The target is an ABM domain-containing protein.

Target sequence: MEKVMVYFDMPGVSGEQYDQVWRDLRESGNPTPKGLLHHAAAPTPNSWLVVDVWESEDDFKEFGKTLMPILEKNGFPKGDPVILPLHNMYVSSALHEYESKI

Starting nanobody, numbered sequentially along the chain: EVQLVESGGGLVQPGGSLRLSCAASGFTSSIYTTAWFRQAPGKEREGVSGIITFIDYTYYADSVKGRFTISSDNAKNTVYLQMNSLRPEDTAVYYCARTDGFPFQLFNPEDYDYWGKGTLVTVSS

Here is the predicted structure of the unmutated complex.
């Protein structure tokens, strides 16, 4: 299976909405989604941007099923993820023990 | 150029079954959602069922759960709604609707960009 990069730009989503999704995931027993290799998230002026790397498209699809009811509950607007074959990824050893805020 | 065409409506007695079809043509997106809405005379349009084909995620209104089943045949670009144990309150015009992406508010009609013309289902003795 080919690794994928997933780009997800969500207009009108706040940092608190984003943080609540992770709290809900932890409560549901899914604190580390299977196959999620990298997750980065940041605000833009009018949206919330997520860039993921997944071990496979199938792992992303399976997580999507878990995520659907959580995003519905938290009032998220329609999303249109862009899924691209991963061409290259550099991971610095300095990130070896980076502690997630989530 | 894009089209959604519903079929399979008709008159049926209470307790009967019908299968609705929604044939799609001209669409190119690989990530999309297809949903059925219905509208009875004098009522607001309401969500019935939907499917997010990319992740094979199905959803149902509470009023139809256990009686209706949504499915897709991707080779035919067709979504089906199997309606069993039909009741008079299921009488409505049924609409197929489609949007690219994931509508996390699953039954919000404003999230659906494309609509068929509808097919009438009448449940009457």
């Amino acid at each position: 299976m080919e690794k994928v990069m997933v780009y997800f730009d969500m207009p009108g989503v706040s940092g608190e909405q984003y943080d609540q999704v992770w709290r809900d995931l932890r409560e549901s027993g899914n604190p580390t989604p299977k196959g999620l290799l990298h997750h980065a998230a940041a605000p833009t002026p009018n949206s919330w941007l997520v860039v993921d790397v997944w071990e496979s498209e199938d792992d992303f699809k399976e997580f999507g099923k878990t995520l659907m009811p959580i995003l519905e509950k938290n009032g998220f607007p329609k999303g249109d993820p862009v899924i691209l074959p991963l061409h290259n990824m550099y991971v610095s050893s300095a990130l070896h023990e980076y502690e997630s805020k989530i | 150029e894009v089209q959604l065409v519903e079929s399979g409506g008709g008159l049926v007695q209470p307790g009967g079954s019908l299968r609705l079809s929604c044939a799609a043509s001209g669409f190119t997106s690989s990530i999309y959602t297809t949903a059925w809405f219905r509208q009875a005379p004098g009522k607001e349009r309401e969500g019935v069922s939907g499917i997010i084909t990319f992740i094979d995620y199905t959803y149902y209104a509470d009023s139809v759960k256990g009686r209706f089943t949504i499915s897709s045949d991707n080779a035919k670009n067709t979504v089906y709604l199997q309606m069993n144990s039909l009741r008079p309150e299921d009488t409505a015009v049924y609409y197929c609707a489609r949007t690219d992406g994931f509508p996390f508010q699953l039954f919000n009609p404003e999230d659906y960009d494309y609509w068929g013309k509808g097919t009438l289902v009448t449940v009457s003795s």

All structures and binding effects described here come from computational prediction, and none has been measured.

## Candidate 1

For the D56E + G101W + F102W variant, predicted affinity falls sharply relative to the starting design. Binder F102, in CDR3, originally lies against target M68 and P81 and forms a backbone hydrogen bond with G79. Binder G101 only grazes target G79 and D80, as D56 in CDR2 does target K65. The variant has no reliable bound model. Adjacent tryptophans may crowd the target loop, but the mutations cannot be judged separately.

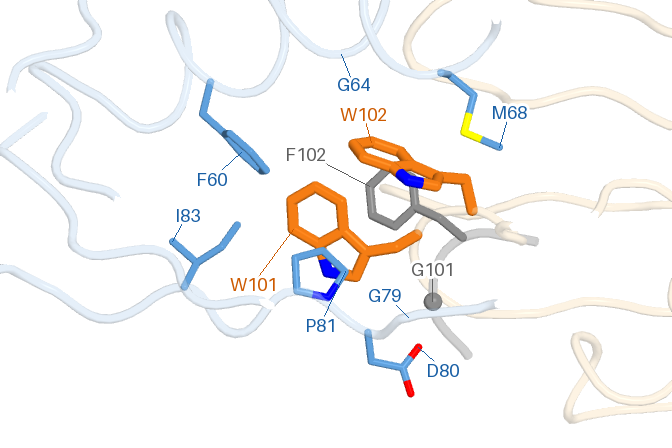
F102W and G101W near target M68, G79, D80 and P81, with old side chains in gray, new ones in orange and target residues in blue. Dashes in these pictures mark polar contacts in a single prediction; the discussion ignores those that don't recur across predictions.

## Candidate 2

According to the structural model, F54A + D56E + L106N greatly decreases binding. In the starting design, binder F54 in CDR2 rests on target E57, F60, K61 and I83, while L106 in CDR3 meets target E72 and D56 is peripheral. No dependable complex emerges. Losing the aromatic ring and making the leucine polar plausibly removes too much nonpolar surface.

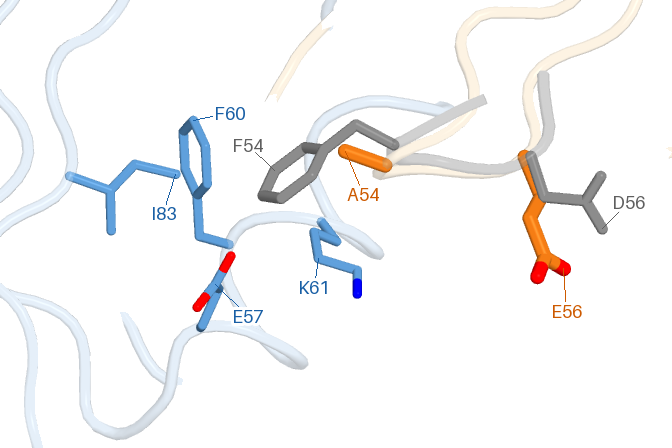
F54A and D56E with target E57, F60, K61 and I83.

## Candidate 3

Relative to the starting design, F54Y makes the predicted interaction stronger. The binder's tyrosine keeps the ring contacts with target E57, F60, K61 and I83 and adds a hydrogen bond to E57, although binder I31 loses its contact with target I83. The site appears to suit an aromatic ring whose polar tip can reach the nearby glutamate. This variant becomes the working design.

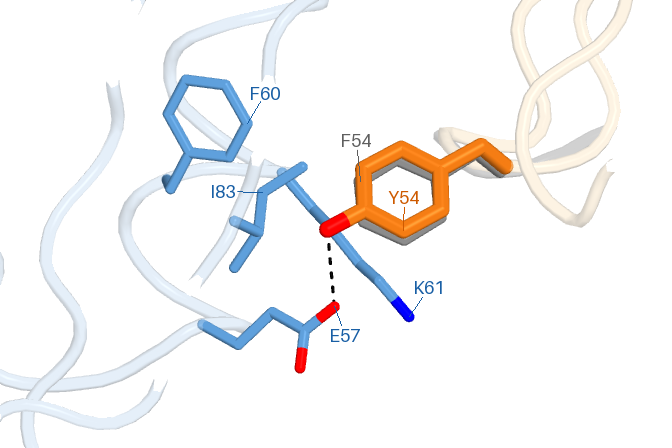
F54Y with target E57, F60, K61 and I83.

## Candidate 4

D56Y is predicted to destabilize the complex and is not retained. Like the aspartate, the binder's tyrosine only brushes target K65. Elsewhere, a backbone hydrogen bond to target K78 passes from binder D111 to D100, and binder F104 gains contact with target P77 and G79. These shifts do not explain the decline, though losing a negative charge near a lysine may contribute.

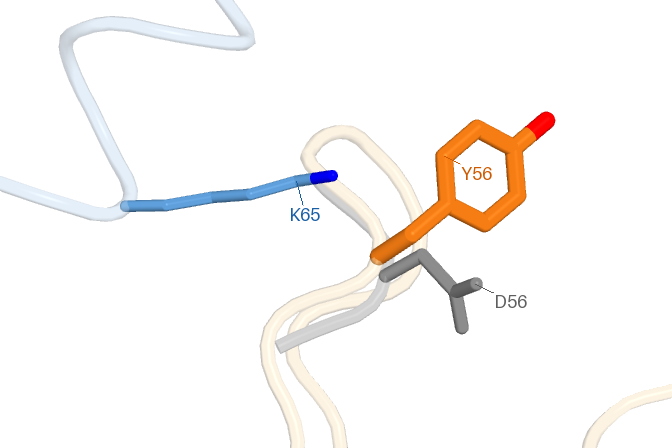
D56Y beside target K65.

## Candidate 5

For F102Y + L106F + D113P, computed affinity drops far below that of the working design. All of these mutations lie in CDR3, where binder F102 contacts target M68, G79 and P81, L106 contacts target E72, and D113 forms a salt bridge with target K78. The variant cannot be placed with confidence. Proline cannot form that salt bridge and may distort the loop, but the larger side chains at 102 and 106 could also be responsible.

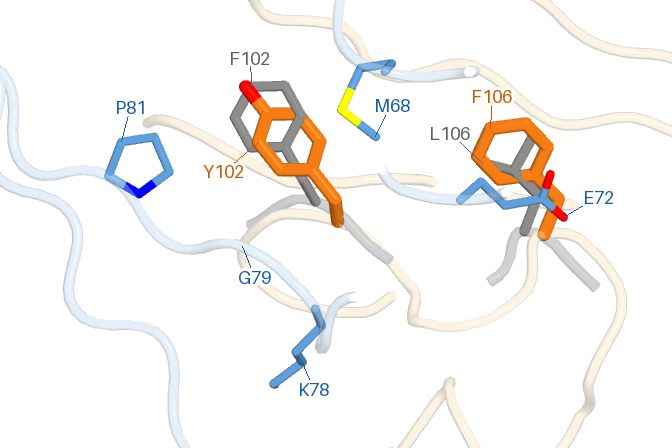
F102Y and L106F with target M68, E72, K78, G79 and P81.

## Candidate 6

The model indicates that D100L + F102L greatly decreases binding. In the working design, binder D100 sits at the edge of target K78, and F102 bridges target M68 and P81 while bonding to the G79 backbone. The variant yields no trustworthy binding mode. Leucine at 100 may be poorly suited to the neighborhood of the lysine, but this pair does not isolate either mutation.

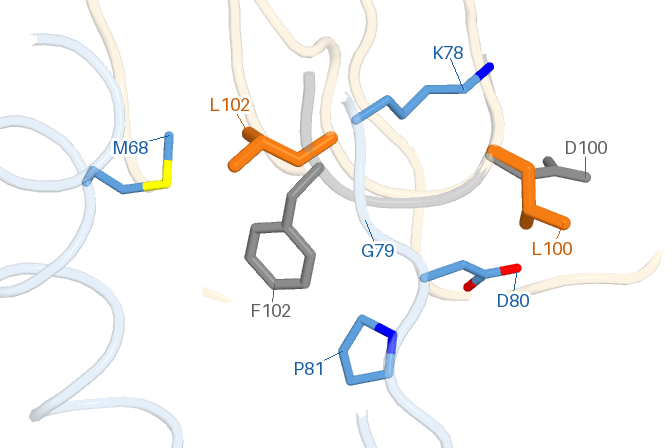
F102L and D100L, laid onto the earlier design's pose, with target M68, K78, G79 and P81.

## Candidate 7

Relative to the working design, D100G + F104Y strengthens the modelled interaction. Binder F104 occupies a hydrophobic patch formed by target F8, M68, L71 and F76. The tyrosine keeps M68, L71 and F76 but exchanges F8 for K78. Binder G100, like the aspartate, has only marginal contact with K78. Binder I31 regains target I83, and F102 loses target M68.

Tyrosine may suit a patch bordered by a polar loop, and glycine may let CDR3 settle more easily. Neither can be credited alone, and both join F54Y in the working design.

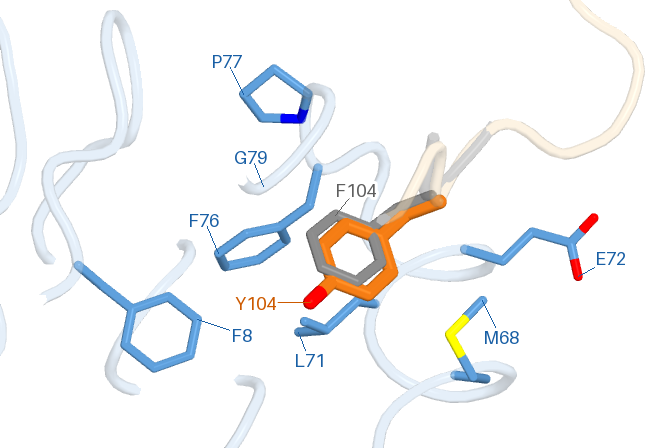
F104Y with target F8, M68, L71 and F76.

## Candidate 8

Y57L + G100D + Y104N is expected to destabilize the complex severely. Beforehand, binder Y57 leans on target M68, G100 is just within reach of target K78, and Y104 covers target M68, L71, F76 and K78. No credible bound arrangement remains. Earlier designs accommodate aspartate at 100, so the likelier cause is the loss of aromatic rings, particularly where a small, polar asparagine faces the hydrophobic patch.

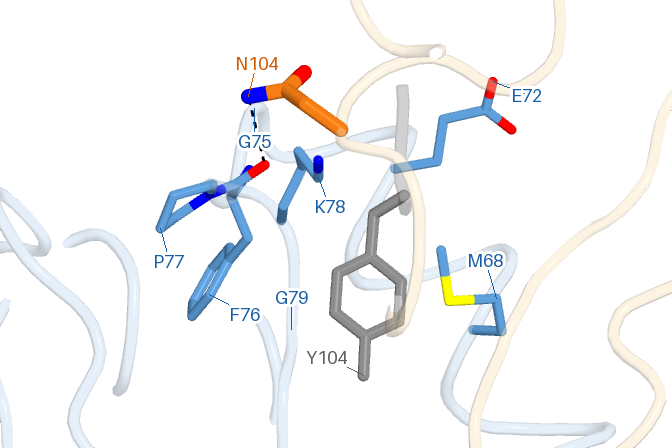
Y104N with target M68, F76, P77 and K78.

## Candidate 9

For Y54F + Y57W + G100Y, predicted affinity falls steeply. The mutations remove the hydroxyl with which binder Y54 bonds to target E57, enlarge binder residue 57 beside target M68, and put a ring at binder position 100 near target K78. The resulting complex is too uncertain to interpret. Since the starting design holds a bound position with F54, the added bulk at 57 or 100 probably contributes.

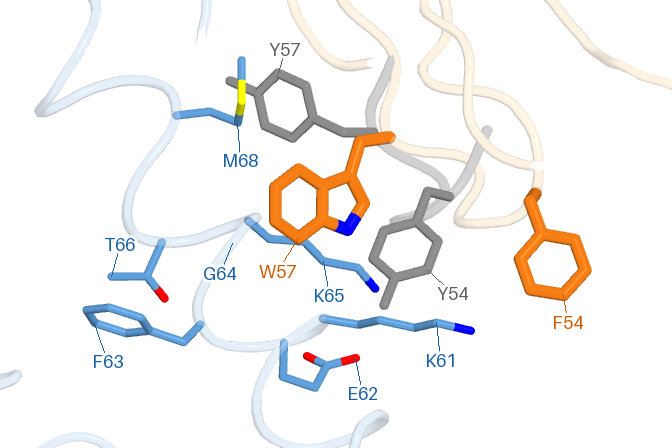
Y54F and Y57W, laid onto the earlier design's pose, with target K61, G64, K65 and M68.

## Candidate 10

According to the model, Y54G greatly decreases binding. Glycine removes both the binder's hydrogen bond to target E57 and the ring lying against E57, F60, K61 and I83, and it may also loosen CDR2. This mutation alone leaves no convincing complex. In agreement with the alanine in candidate 2, the result suggests that the ring at 54 is an anchor.

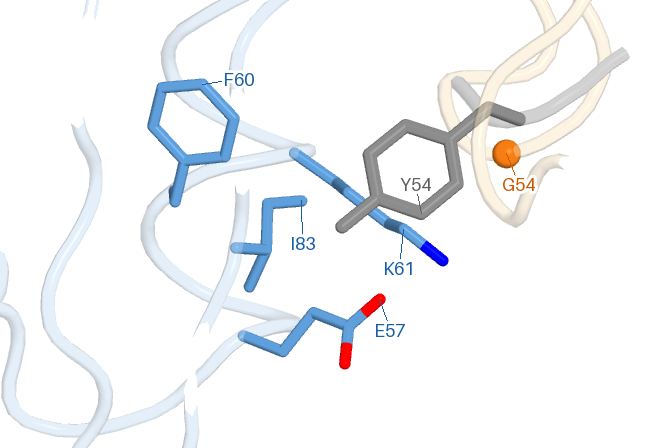
Y54G with target E57, F60, K61 and I83.

## Candidate 11

Relative to the working design, I55L + F102L + P103Q makes the computed interaction stronger. Binder L55 keeps the isoleucine's contacts with target K61, G64 and M68 but releases K65. Binder L102 preserves both the backbone bond to target G79 and the contact with P81. Binder Q103 lightly touches target M68 and K78, where proline only skimmed K78.

Nearby, binder G100 takes over a backbone hydrogen bond to target K78 from D111, and Y104 extends onto target P77 and G79, while I31 draws away from target I83. Replacing proline may let CDR3 follow the target loop more closely, although similar shifts accompany the predicted decline in candidate 4. Leucine is evidently acceptable at 102 here, which points to D100L or the differing context in candidate 6. All three mutations are carried forward, without individual credit.

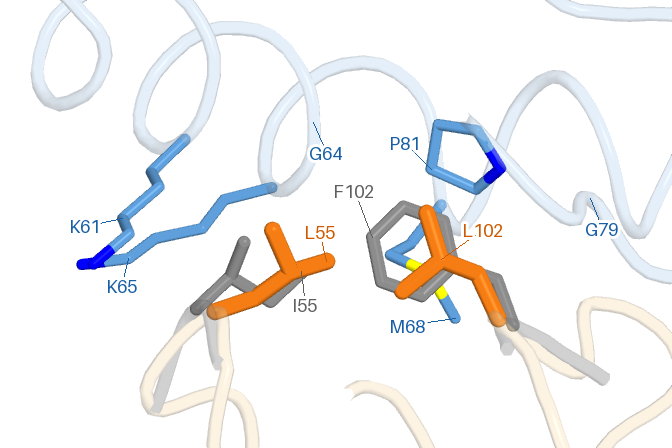
I55L and F102L with target K61, G64, K65, M68, G79 and P81.

## Candidate 12

I31S + Y57F + Y104R strongly destabilizes the predicted complex. In the working design, binder I31 in CDR1 has only slight contact with target P81 and I83, and Y57 rests on target K65 and M68. Binder Y104 spans target M68, L71 and the loop from F76 to G79. The variant has no well-defined position on the target. Arginine is the main suspect, because it brings a positive charge into a hydrophobic patch next to target K78.

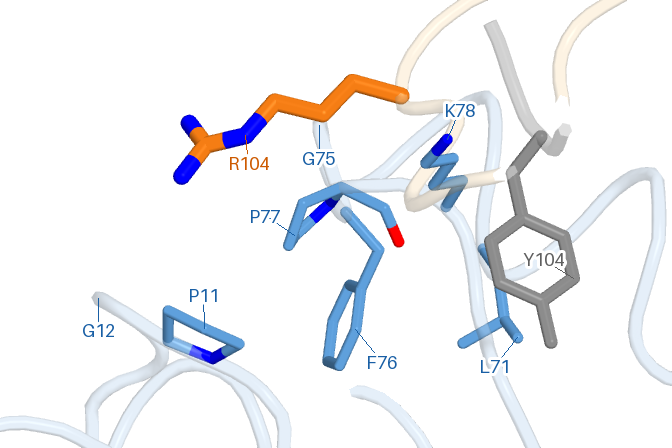
Y104R, laid onto the earlier design's pose, with target L71, F76, P77 and K78.

## Candidate 13

For T53S + L106M, predicted affinity stays about level. Neither threonine nor serine at binder position 53 contacts the target consistently. Methionine at 106 gives up the leucine's contact with target E72 and only grazes M68, while binder Y59 gains a hydrogen bond to E72. These changes may offset each other, and the working design is unchanged.

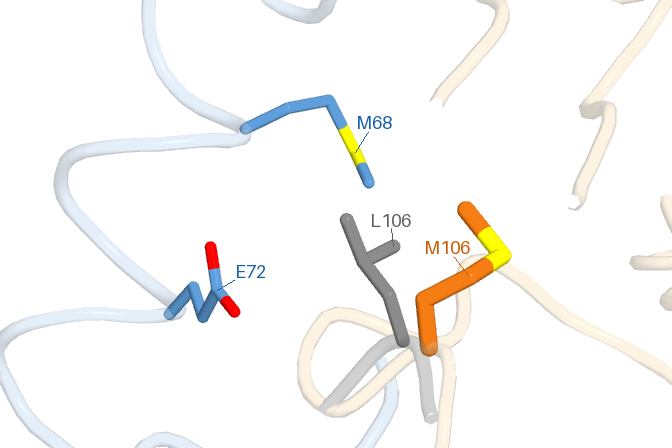
L106M with target M68 and E72.

## Candidate 14

In the structural model, Y54F + L55I + T99V greatly decreases binding. Binder F54 keeps the ring contacts but loses the hydrogen bond to target E57, and I55 touches the same target residues as the leucine. Binder V99 replaces the threonine's hydrogen bond to target K78 with a nonpolar contact, and the salt bridge from binder D113 to K78 disappears. Polar bonds are thus lost at both CDR2 and CDR3, but this candidate alone cannot show which loss matters.

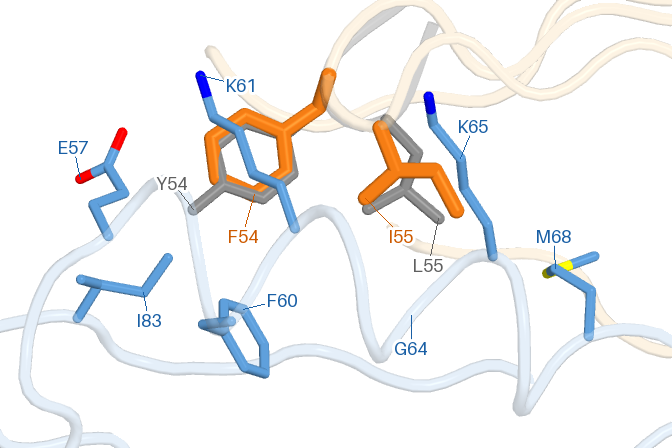
Y54F and L55I with target E57, F60, K61, G64, M68 and I83.

## Candidate 15

Relative to the working design, I31L + I52S + L102V makes the expected interaction much weaker. Before mutation, binder I31 is marginal to target P81 and I83, I52 sits against target M68, and L102 engages target G79 and P81. The variant cannot be positioned reliably. Serine may leave M68 poorly covered, and the shorter, beta-branched valine may fit less well against the target loop.

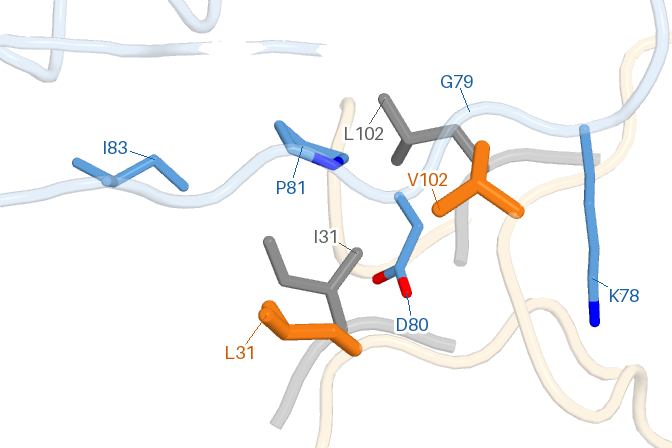
L102V and I31L, laid onto the earlier design's pose, with target G79, D80, P81 and I83.

## Candidate 16

T99V + L106M leaves the predicted stability of the complex essentially unchanged and is not adopted. Binder V99 again touches target K78 without a hydrogen bond, and the salt bridge from binder D113 is again lost. Binder M106 shifts from target E72 to a light contact with M68, while Q105 gains contact with E72. Because L106M also appears in the neutral candidate 13, these polar bonds to K78 seem dispensable. The decline in candidate 14 therefore probably arises from Y54F + L55I.

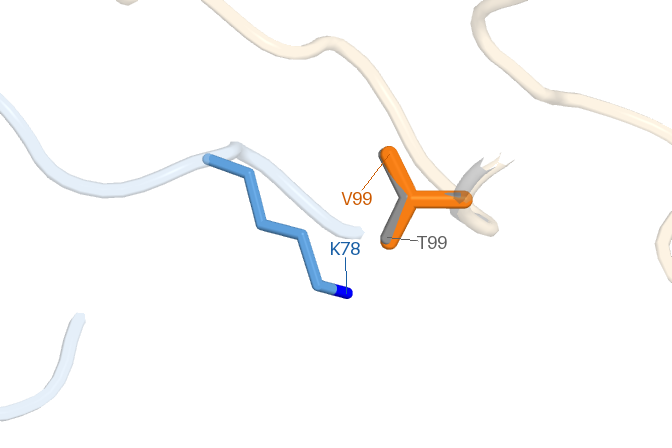
T99V beside target K78.

## Candidate 17

For Y54F + L55I + Y104F, computed affinity falls markedly. Binder I55 and F104 contact the same target residues as their predecessors, and binder Y57 gains target P69. The evident loss is the hydrogen bond from binder residue 54 to target E57. Together with candidates 3 and 14, this supports a role for that hydroxyl, although the contacts may not explain so large a drop and effects at 55 and 104 remain possible.

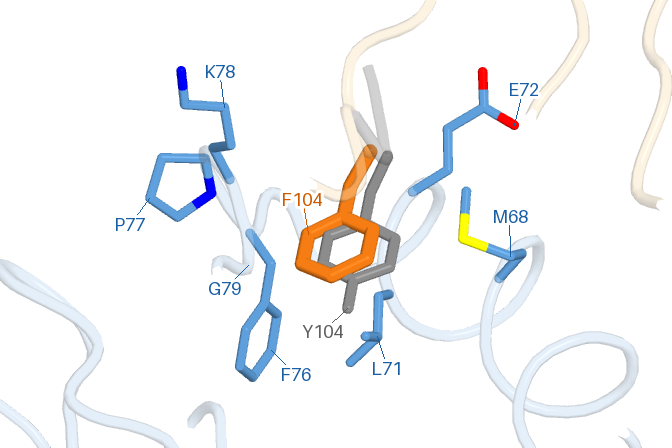
Y104F with target M68, L71, F76, P77, K78 and G79.

## Final design and target preferences

The best design overall is candidate 11, which carries F54Y + I55L + D100G + F102L + P103Q + F104Y. Its interface is modelled with confidence, and it is predicted to bind far better than the starting nanobody.

Final sequence: EVQLVESGGGLVQPGGSLRLSCAASGFTSSIYTTAWFRQAPGKEREGVSGIITYLDYTYYADSVKGRFTISSDNAKNTVYLQMNSLRPEDTAVYYCARTGGLQYQLFNPEDYDYWGKGTLVTVSS

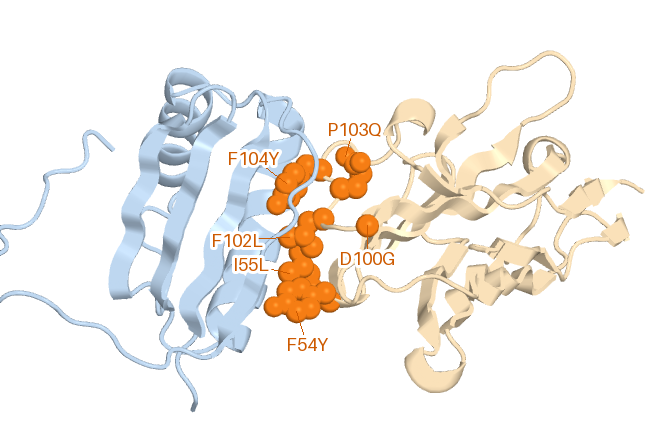
The final complex, with the target in pale blue, the binder in pale orange and side chains that differ from the start as orange spheres.

The predictions favor an aromatic anchor in each of CDR2 and CDR3. The best-supported choice is tyrosine at binder position 54, with its ring against target F60, K61 and I83 and its hydroxyl bonded to E57. At binder position 104, they favor a ring over target M68, L71 and the F76 to G79 loop, although the advantage of tyrosine over phenylalanine is not isolated.

Around these anchors, the favored design covers target M68 with the hydrophobic side chains of binder I52, L55 and Y57. CDR3 follows the target backbone, with hydrogen bonds from binder L102 to G79 and from binder Q105 to E72 and F76. Glycine at binder position 100 and glutamine at 103 accompany predicted gains, but only in combination with other mutations. Binder positions 53, 99 and 106 appear to tolerate conservative changes, even at the cost of the salt bridge to target K78.

The predictions disfavor removing the ring or hydroxyl at binder position 54 and placing tyrosine at 56. On the less direct evidence of combined mutations, they also argue against asparagine or arginine at 104, serine at 52, and large hydrophobic side chains at 100 and 101.